Designing a nanobody against an acylphosphatase

A helix lying beside a strand, both studded with charged residues, poses an awkward chemical problem: a binder must displace water from polar groups and supply partners in its place. Our target, an acylphosphatase from Gemmatimonadota, presents such a site. All structures and binding effects here are computed, not measured, and may be mistaken.

Target sequence: MESIHIEIRGRVQGVGFRWFVVEKAEELSLAGWVRNTSHGSVEIAAAGQRDALERFEAAMKPGPRGARVEEVRRLAAITPDSLPARFEIVR

Starting nanobody: QVQLQESGGGLVQAGGSLRLSCAASGSITSINDMGWYRQAPGKEREFVATITSGGITNYADSVKGRFTISRDNAKNTVYLQMNSLKPEDTAVYYCAVWVEPPGNPRVLRAYWGQGTQVTVSS

Backbone model:
């Protein structure tokens, strides 16, 4: 069980990005959460199998239709066990 | 900085094929993903295809089965083979790369090329 914690910057709010993230996380059986930040980015924490996390992270760069991802930042590590087992949108 | 050089665009009849290429150079610690986006007149730039350094691909639904992305990591070059072209594929095609800038390994930043025109006539 591994984890990622990232912030996605660009044209990423108001374009269905959080729903896209939930859909991908469910397809890949990932635990974790996604949220919109107050400064216009999307923050994601996810945990699961290494292969699944690699596919998940790769999908975040194109994002949903209407998104334009300009930057992906790694954030402080999160323990996999601390993440919600059912992937959810949080505030 | 990072320079991107696209080539391979042009005018082609519907049903035809084109192959785009894009070479990346400059101040590059590592290239993560490479890809292609396109923008038709009066529309927003949209995703076409991406490929990771390990070969994981993603395609827009509108191009699946017709377009194939590939890359040559030794040459820092990405390719887009476009088959069965339709007038709706007419756009400026932009190369994109996600690059780890020097001295900042926690960040991947996107860079775009100047674009190459693809025109598909009916």
């Amino acid at each position: 069980m591994e984890s990622i914690h990232i912030e996605i910057r660009g044209r990423v709010q108001g374009v269905g990005f959080r729903w896209f993230v939930v859909e991908k996380a469910e397809e890949l059986s990932l635990a974790g959460w996604v949220r919109n930040t107050s400064h216009g980015s999307v923050e994601i924490a996810a945990a699961g199998q290494r292969d699944a996390l690699e596919r998940f992270e790769a999908a975040m760069k194109p994002g949903p239709r209407g998104a334009r991802v300009e930057e992906v930042r790694r954030l402080a590590a999160i323990t996999p066990d601390s993440l919600p087992a059912r992937f959810e949108i949080v505030r | 900085q990072v320079q991107l050089q696209e080539s391979g665009g042009g005018l082609v009849q519907a049903g035809g094929s084109l192959r785009l290429s894009c070479a990346a150079s400059g101040s590059i610690t590592s290239i993560n993903d490479m890809g292609w986006y396109r923008q038709a007149p009066g529309k927003e730039r949209e995703f076409v295809a991406t490929i990771t350094s390990g070969g994981i691909t993603n395609y827009a639904d509108s191009v699946k089965g017709r377009f194939t992305i590939s890359r040559d990591n030794a040459k820092n070059t990405v390719y887009l083979q476009m088959n069965s072209l339709k007038p709706e594929d007419t756009a400026v095609y932009y190369c994109a790369v996600w690059v780890e800038p020097p001295g900042n390994p926690r960040v991947l930043r996107a860079y775009w090329g100047q674009g190459t025109q693809v025109t598909v006539s009916s």

The binder's CDR3 loop runs along the strand, with R106, L108 and A110 making backbone hydrogen bonds to target R74, V72 and E70. Binder N32, D33 and W98 gather around K61 on the target's helix. Each mutant is built on and compared with the baseline, the best design so far.

The thing to know about R106W with A110Y is that the pair greatly weakens the predicted interaction. Both positions originally hold the target strand, and binder A110 fits against target E70. Large rings may crowd this pairing, but the mutant has no reliable docked structure to inspect.

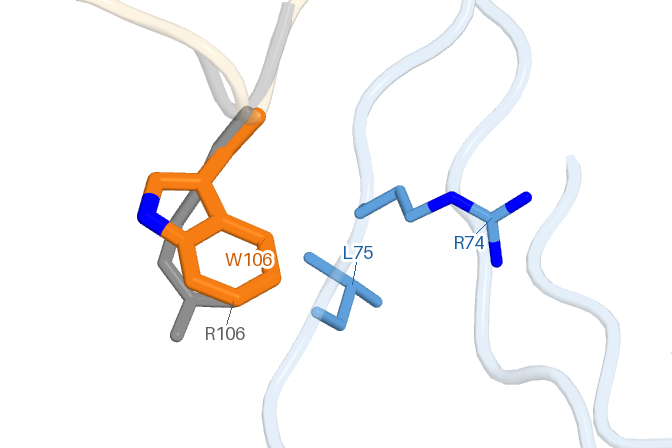
Binder R106W near target R74 and L75, with the old side chain gray, the new one orange and target residues blue. In every panel, a dashed line is a polar contact in that particular model; only those that persist from model to model count as bonds in the text.

The D33W and L108R change badly hurts predicted binding. In CDR1, D33 forms a salt bridge with target K61, which tryptophan cannot replace, while arginine adds positive charge near that lysine. Either could explain why no convincing complex emerges.

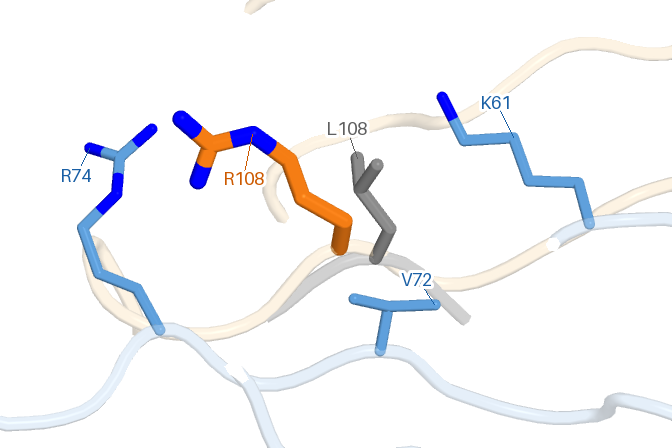
Binder L108R with target K61, V72 and R74.

For predicted binding, L108S with R109I is very harmful. Serine keeps the backbone bond to target V72, but isoleucine gives up the salt bridge to target E71 and only grazes E70. Binder N32 also loses its hydrogen bond to target K61. These losses may add to the cost of removing a hydrophobic leucine.

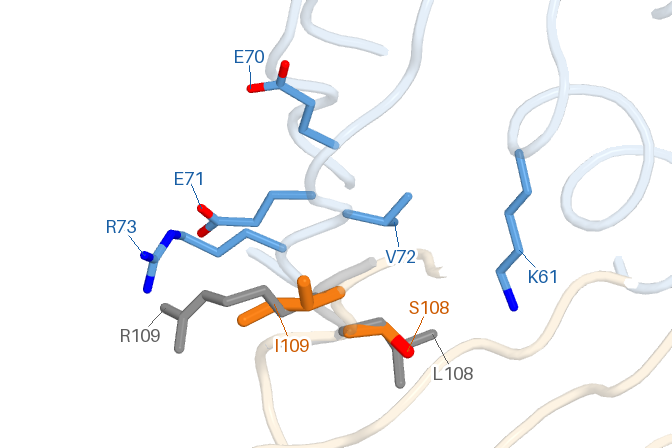
Binder L108S and R109I with target K61 and E70 through R73.

Introduced together, L108I and A110N are roughly neutral for computed binding. The backbone bonds to target V72 and E70 persist, and asparagine rests against E70 as alanine does. Main-chain pairing can accommodate different side chains. The baseline stays.

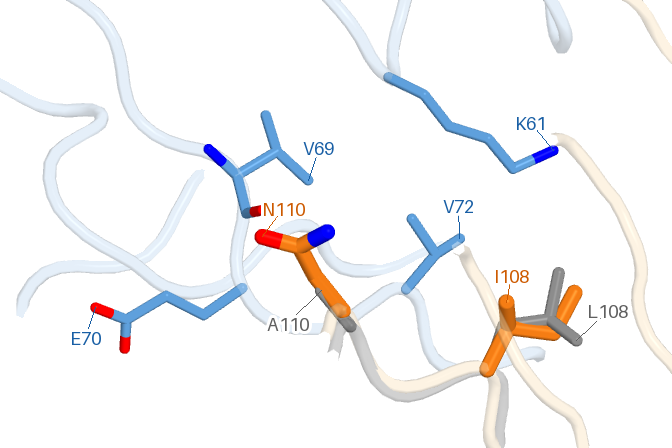
Binder L108I and A110N with target K61, V69, E70 and V72.

With N58A and L108P on the binder, predicted binding falls far below the baseline. Proline has no amide hydrogen to donate, which plausibly disrupts pairing with target V72. The nanobody docks differently: its P108 meets target W19, and its CDR2 position 58 leaves a glancing helix contact for target R11.

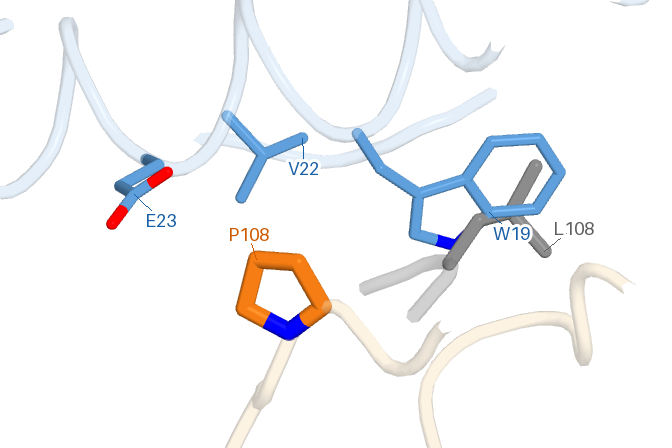
Binder L108P with target W19, V22 and E23, the old binder laid onto the new pose.

The combination of W98L, R106E and A110P weakens the modelled interaction. Again the binder relocates. Its L98 and P110 lie against target W19 instead of K61 and E70, and its E106 bonds to the backbone of target R91 instead of R74. A smaller side chain at 98 and a proline in the paired segment may both undermine the original arrangement.

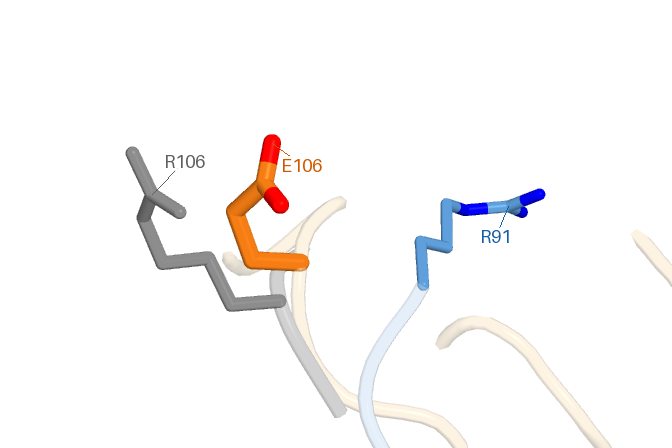
Binder R106E with target R91, the old binder laid onto the new pose.

The N32Q and V107E change severely hurts predicted binding. In the baseline, N32 hydrogen-bonds to target K61, and V107 lies across target E71 and R73. Glutamate might attract R73, but it also trades a nonpolar contact for possible repulsion from E71. The mutant's placement is too uncertain to check this.

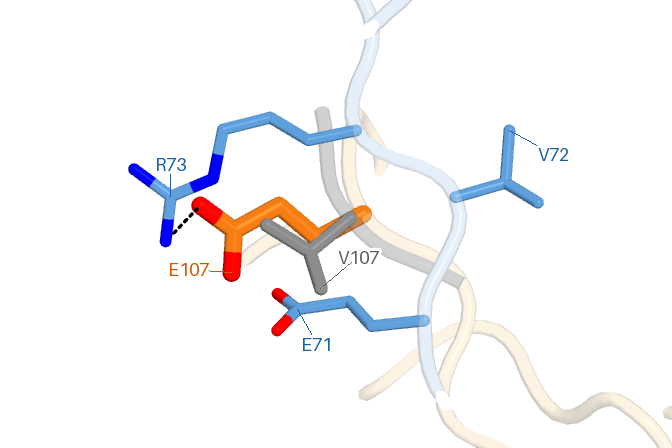
Binder V107E with target E71, V72 and R73.

For predicted binding, N58Y, W98F and R106G together are beneficial. Where asparagine only brushes the helix, binder Y58 lies against target A59 and P62 and hydrogen-bonds to target K24. Binder F98 keeps target K61 and adds V69, while G106 retains the backbone bond to target R74. Framework Y37 also gains contact with target P62. Better aromatic packing is a plausible cause, although no substitution can be credited alone. All three enter the baseline.

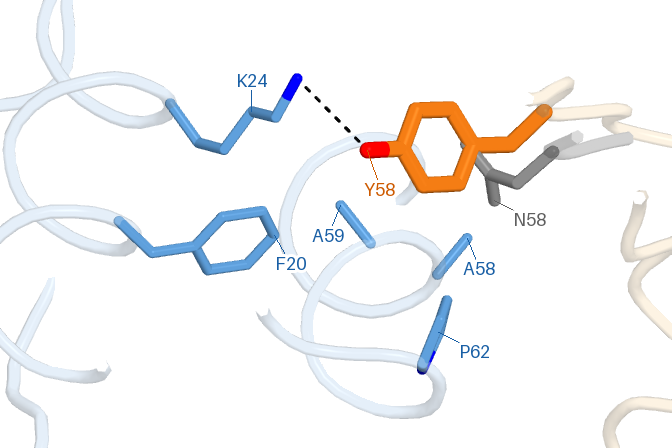
Binder N58Y with target F20, K24, A58, A59 and P62.

Introduced into this baseline, G106L and L108I are a large setback for predicted binding. Both backbone bonds survive, and leucine adds contact with target R74, though binder Y58 loses target P62. The contacts hardly explain so large a drop. Since L108I is tolerated in an earlier mutant, suspicion falls on replacing the glycine.

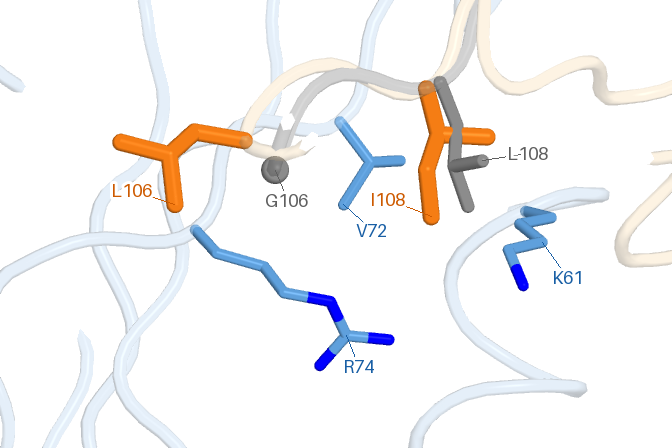
Binder L108I and G106L with target K61, V72 and R74.

With F98L and G106E, computed binding is sharply down, and no dependable docking is found. Leucine removes the ring that lies against target K61 and V69. Glutamate might seem suited to neighbouring target R74, but any attraction evidently fails to rescue the pair.

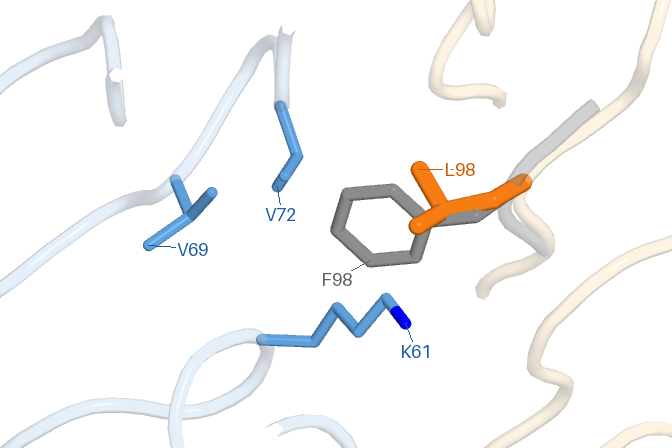
Binder F98L with target K61, V69 and V72, the mutant laid onto the earlier design's pose.

The thing to know about D33E, G106K and L108Y is that together they greatly weaken predicted binding. Yet binder E33 keeps the salt bridge to target K61 and adds contact with target A58, and both backbone bonds remain. The contacts offer no clear explanation; lysine near target R74 may be electrostatically unfavorable.

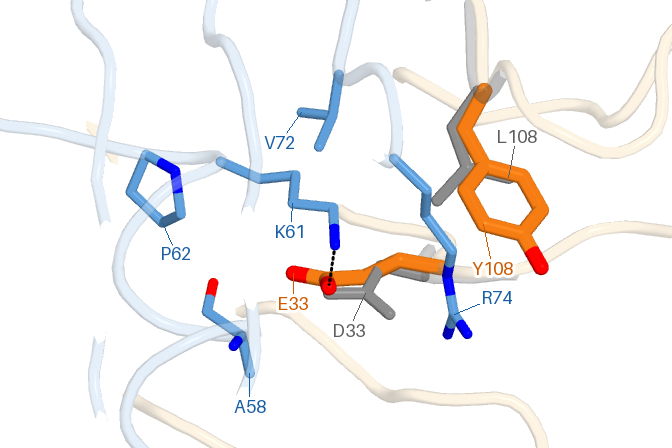
Binder L108Y and D33E with target A58, K61, P62, V72 and R74.

The D33Q, F98S and G106D change hurts predicted binding heavily. Target K61 loses both its charged partner and its aromatic neighbour, while the binder loses a flexible glycine opposite target R74. These are inferences from the baseline, since the mutant cannot be placed with confidence.

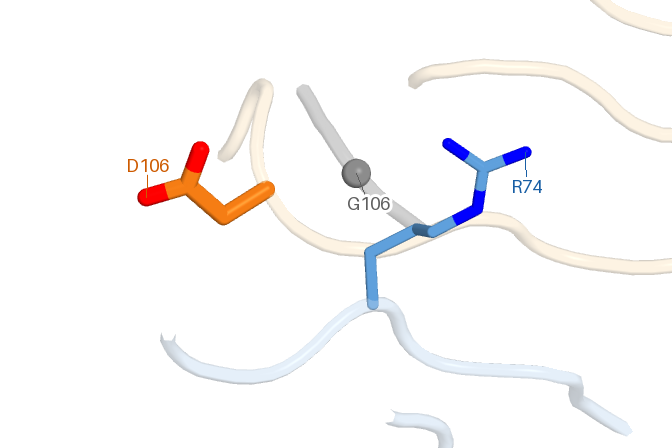
Binder G106D with target R74.

For modelled binding, V107W, L108Y and R109K together are about inconsequential. Tryptophan keeps contact with target R73 but not E71, and tyrosine preserves the backbone bond to target V72. Lysine only skims target E70 and E71, so arginine's salt bridge appears dispensable in this combination. The baseline is unchanged.

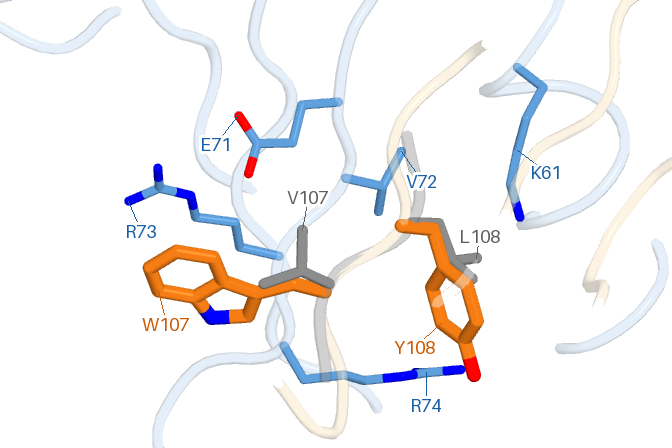
Binder V107W and L108Y with target K61 and E71 through R74.

Introduced together, F98L and L108Y are a major setback for predicted binding, leaving no trustworthy complex. Because L108Y is tolerated in the preceding mutant, F98L is the likelier cause. Leucine may cover target K61 and V69 less well than a flat ring does.

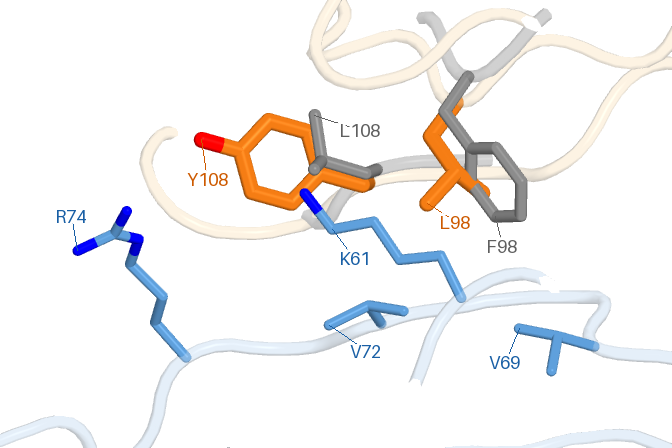
Binder L108Y and F98L with target K61, V69, V72 and R74, the mutant laid onto the earlier design's pose.

With S30R in CDR1 and T57I in CDR2, predicted binding rises above the baseline. Neither position steadily touches the target, before or after. However, binder Y58 exchanges target K24 and P62 for a hydrogen bond to the backbone of target R55 and contact with target A58. Binder N32 also releases target K61. The benefit may be indirect, perhaps through the shape of CDR2. Both substitutions are carried forward.

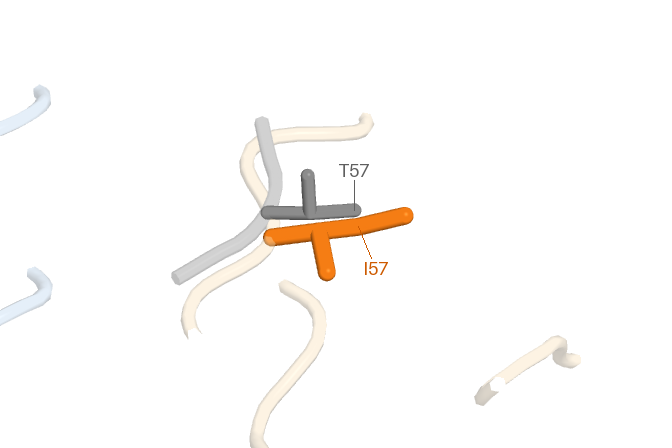
Binder T57I, with no target residue close enough to be drawn.

The combination of Y58N, F98L and G106R greatly weakens the computed interaction, and no reliable docking remains. Two substitutions restore starting residues, but the binder now lacks both the tyrosine against target R55, A58 and A59 and the ring against target K61. Losing that packing probably contributes.

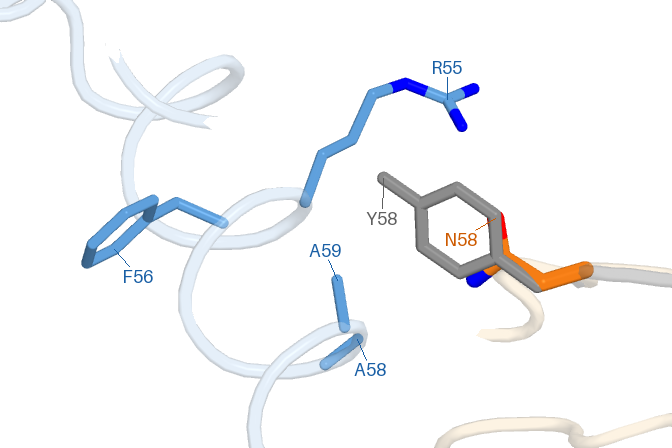
Binder Y58N with target R55, F56, A58 and A59, the mutant laid onto the earlier design's pose.

The Y58F and L108P change badly hurts predicted binding. Phenylalanine lacks the hydroxyl presumably bonding to the backbone of target R55, and proline again threatens pairing with target V72. The mutant has no credible placement, and the two effects cannot be separated.

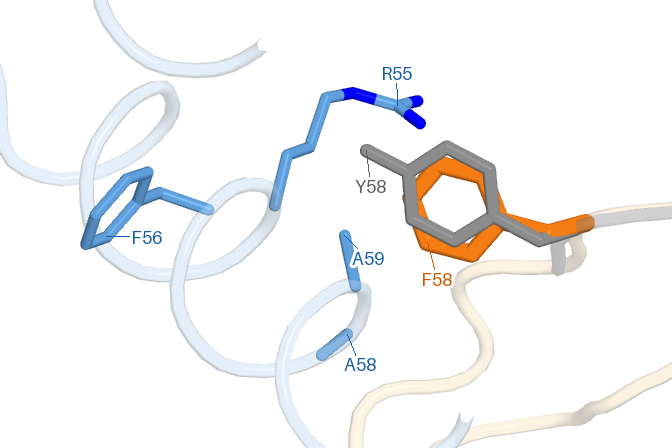
Binder Y58F with target R55, F56, A58 and A59, the mutant laid onto the earlier design's pose.

The best design overall carries S30R, T57I, N58Y, W98F and R106G. It is predicted to bind far better than the starting nanobody, through a confidently modelled interface.

Final sequence: QVQLQESGGGLVQAGGSLRLSCAASGSITRINDMGWYRQAPGKEREFVATITSGGIIYYADSVKGRFTISRDNAKNTVYLQMNSLKPEDTAVYYCAVFVEPPGNPGVLRAYWGQGTQVTVSS

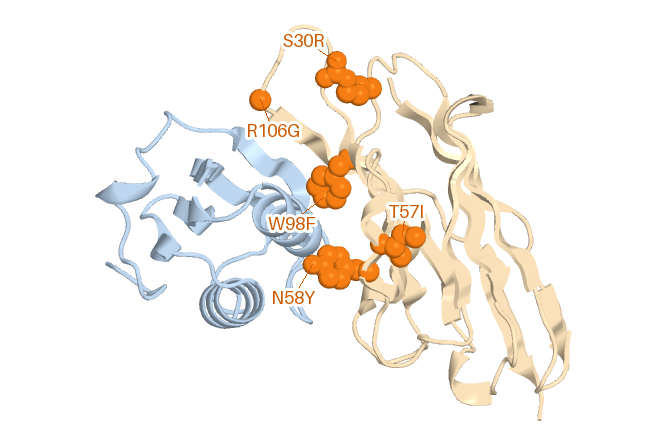
The final complex, with the target pale blue, the binder pale orange and side chains that differ from the start as orange spheres.

The predictions favor a binder that holds strand and helix together. Along the strand, binder positions 106, 108 and 110 supply backbone bonds to target R74, V72 and E70. Glycine is favored at 106: every mutant replacing it fares much worse, though always alongside other substitutions. Position 108 accepts leucine and, in some combinations, isoleucine or tyrosine, while 110 accepts alanine or asparagine. Between them, V107 and R109 meet target E71 and R73 and allow some variation.

On the helix, the predictions favor aspartate at binder 33 to pair with target K61, phenylalanine at 98 to cover target K61 and V69, and tyrosine at 58 to combine packing with a hydrogen bond. Binder Y37 and F47 cover target P62, and binder R30 and I57 help as a pair without steady contact. The changes to avoid, judging from combined substitutions, are proline in the paired segment, serine or arginine at binder 108, loss of the charge at 33, and loss of the aromatic rings at 58 and 98.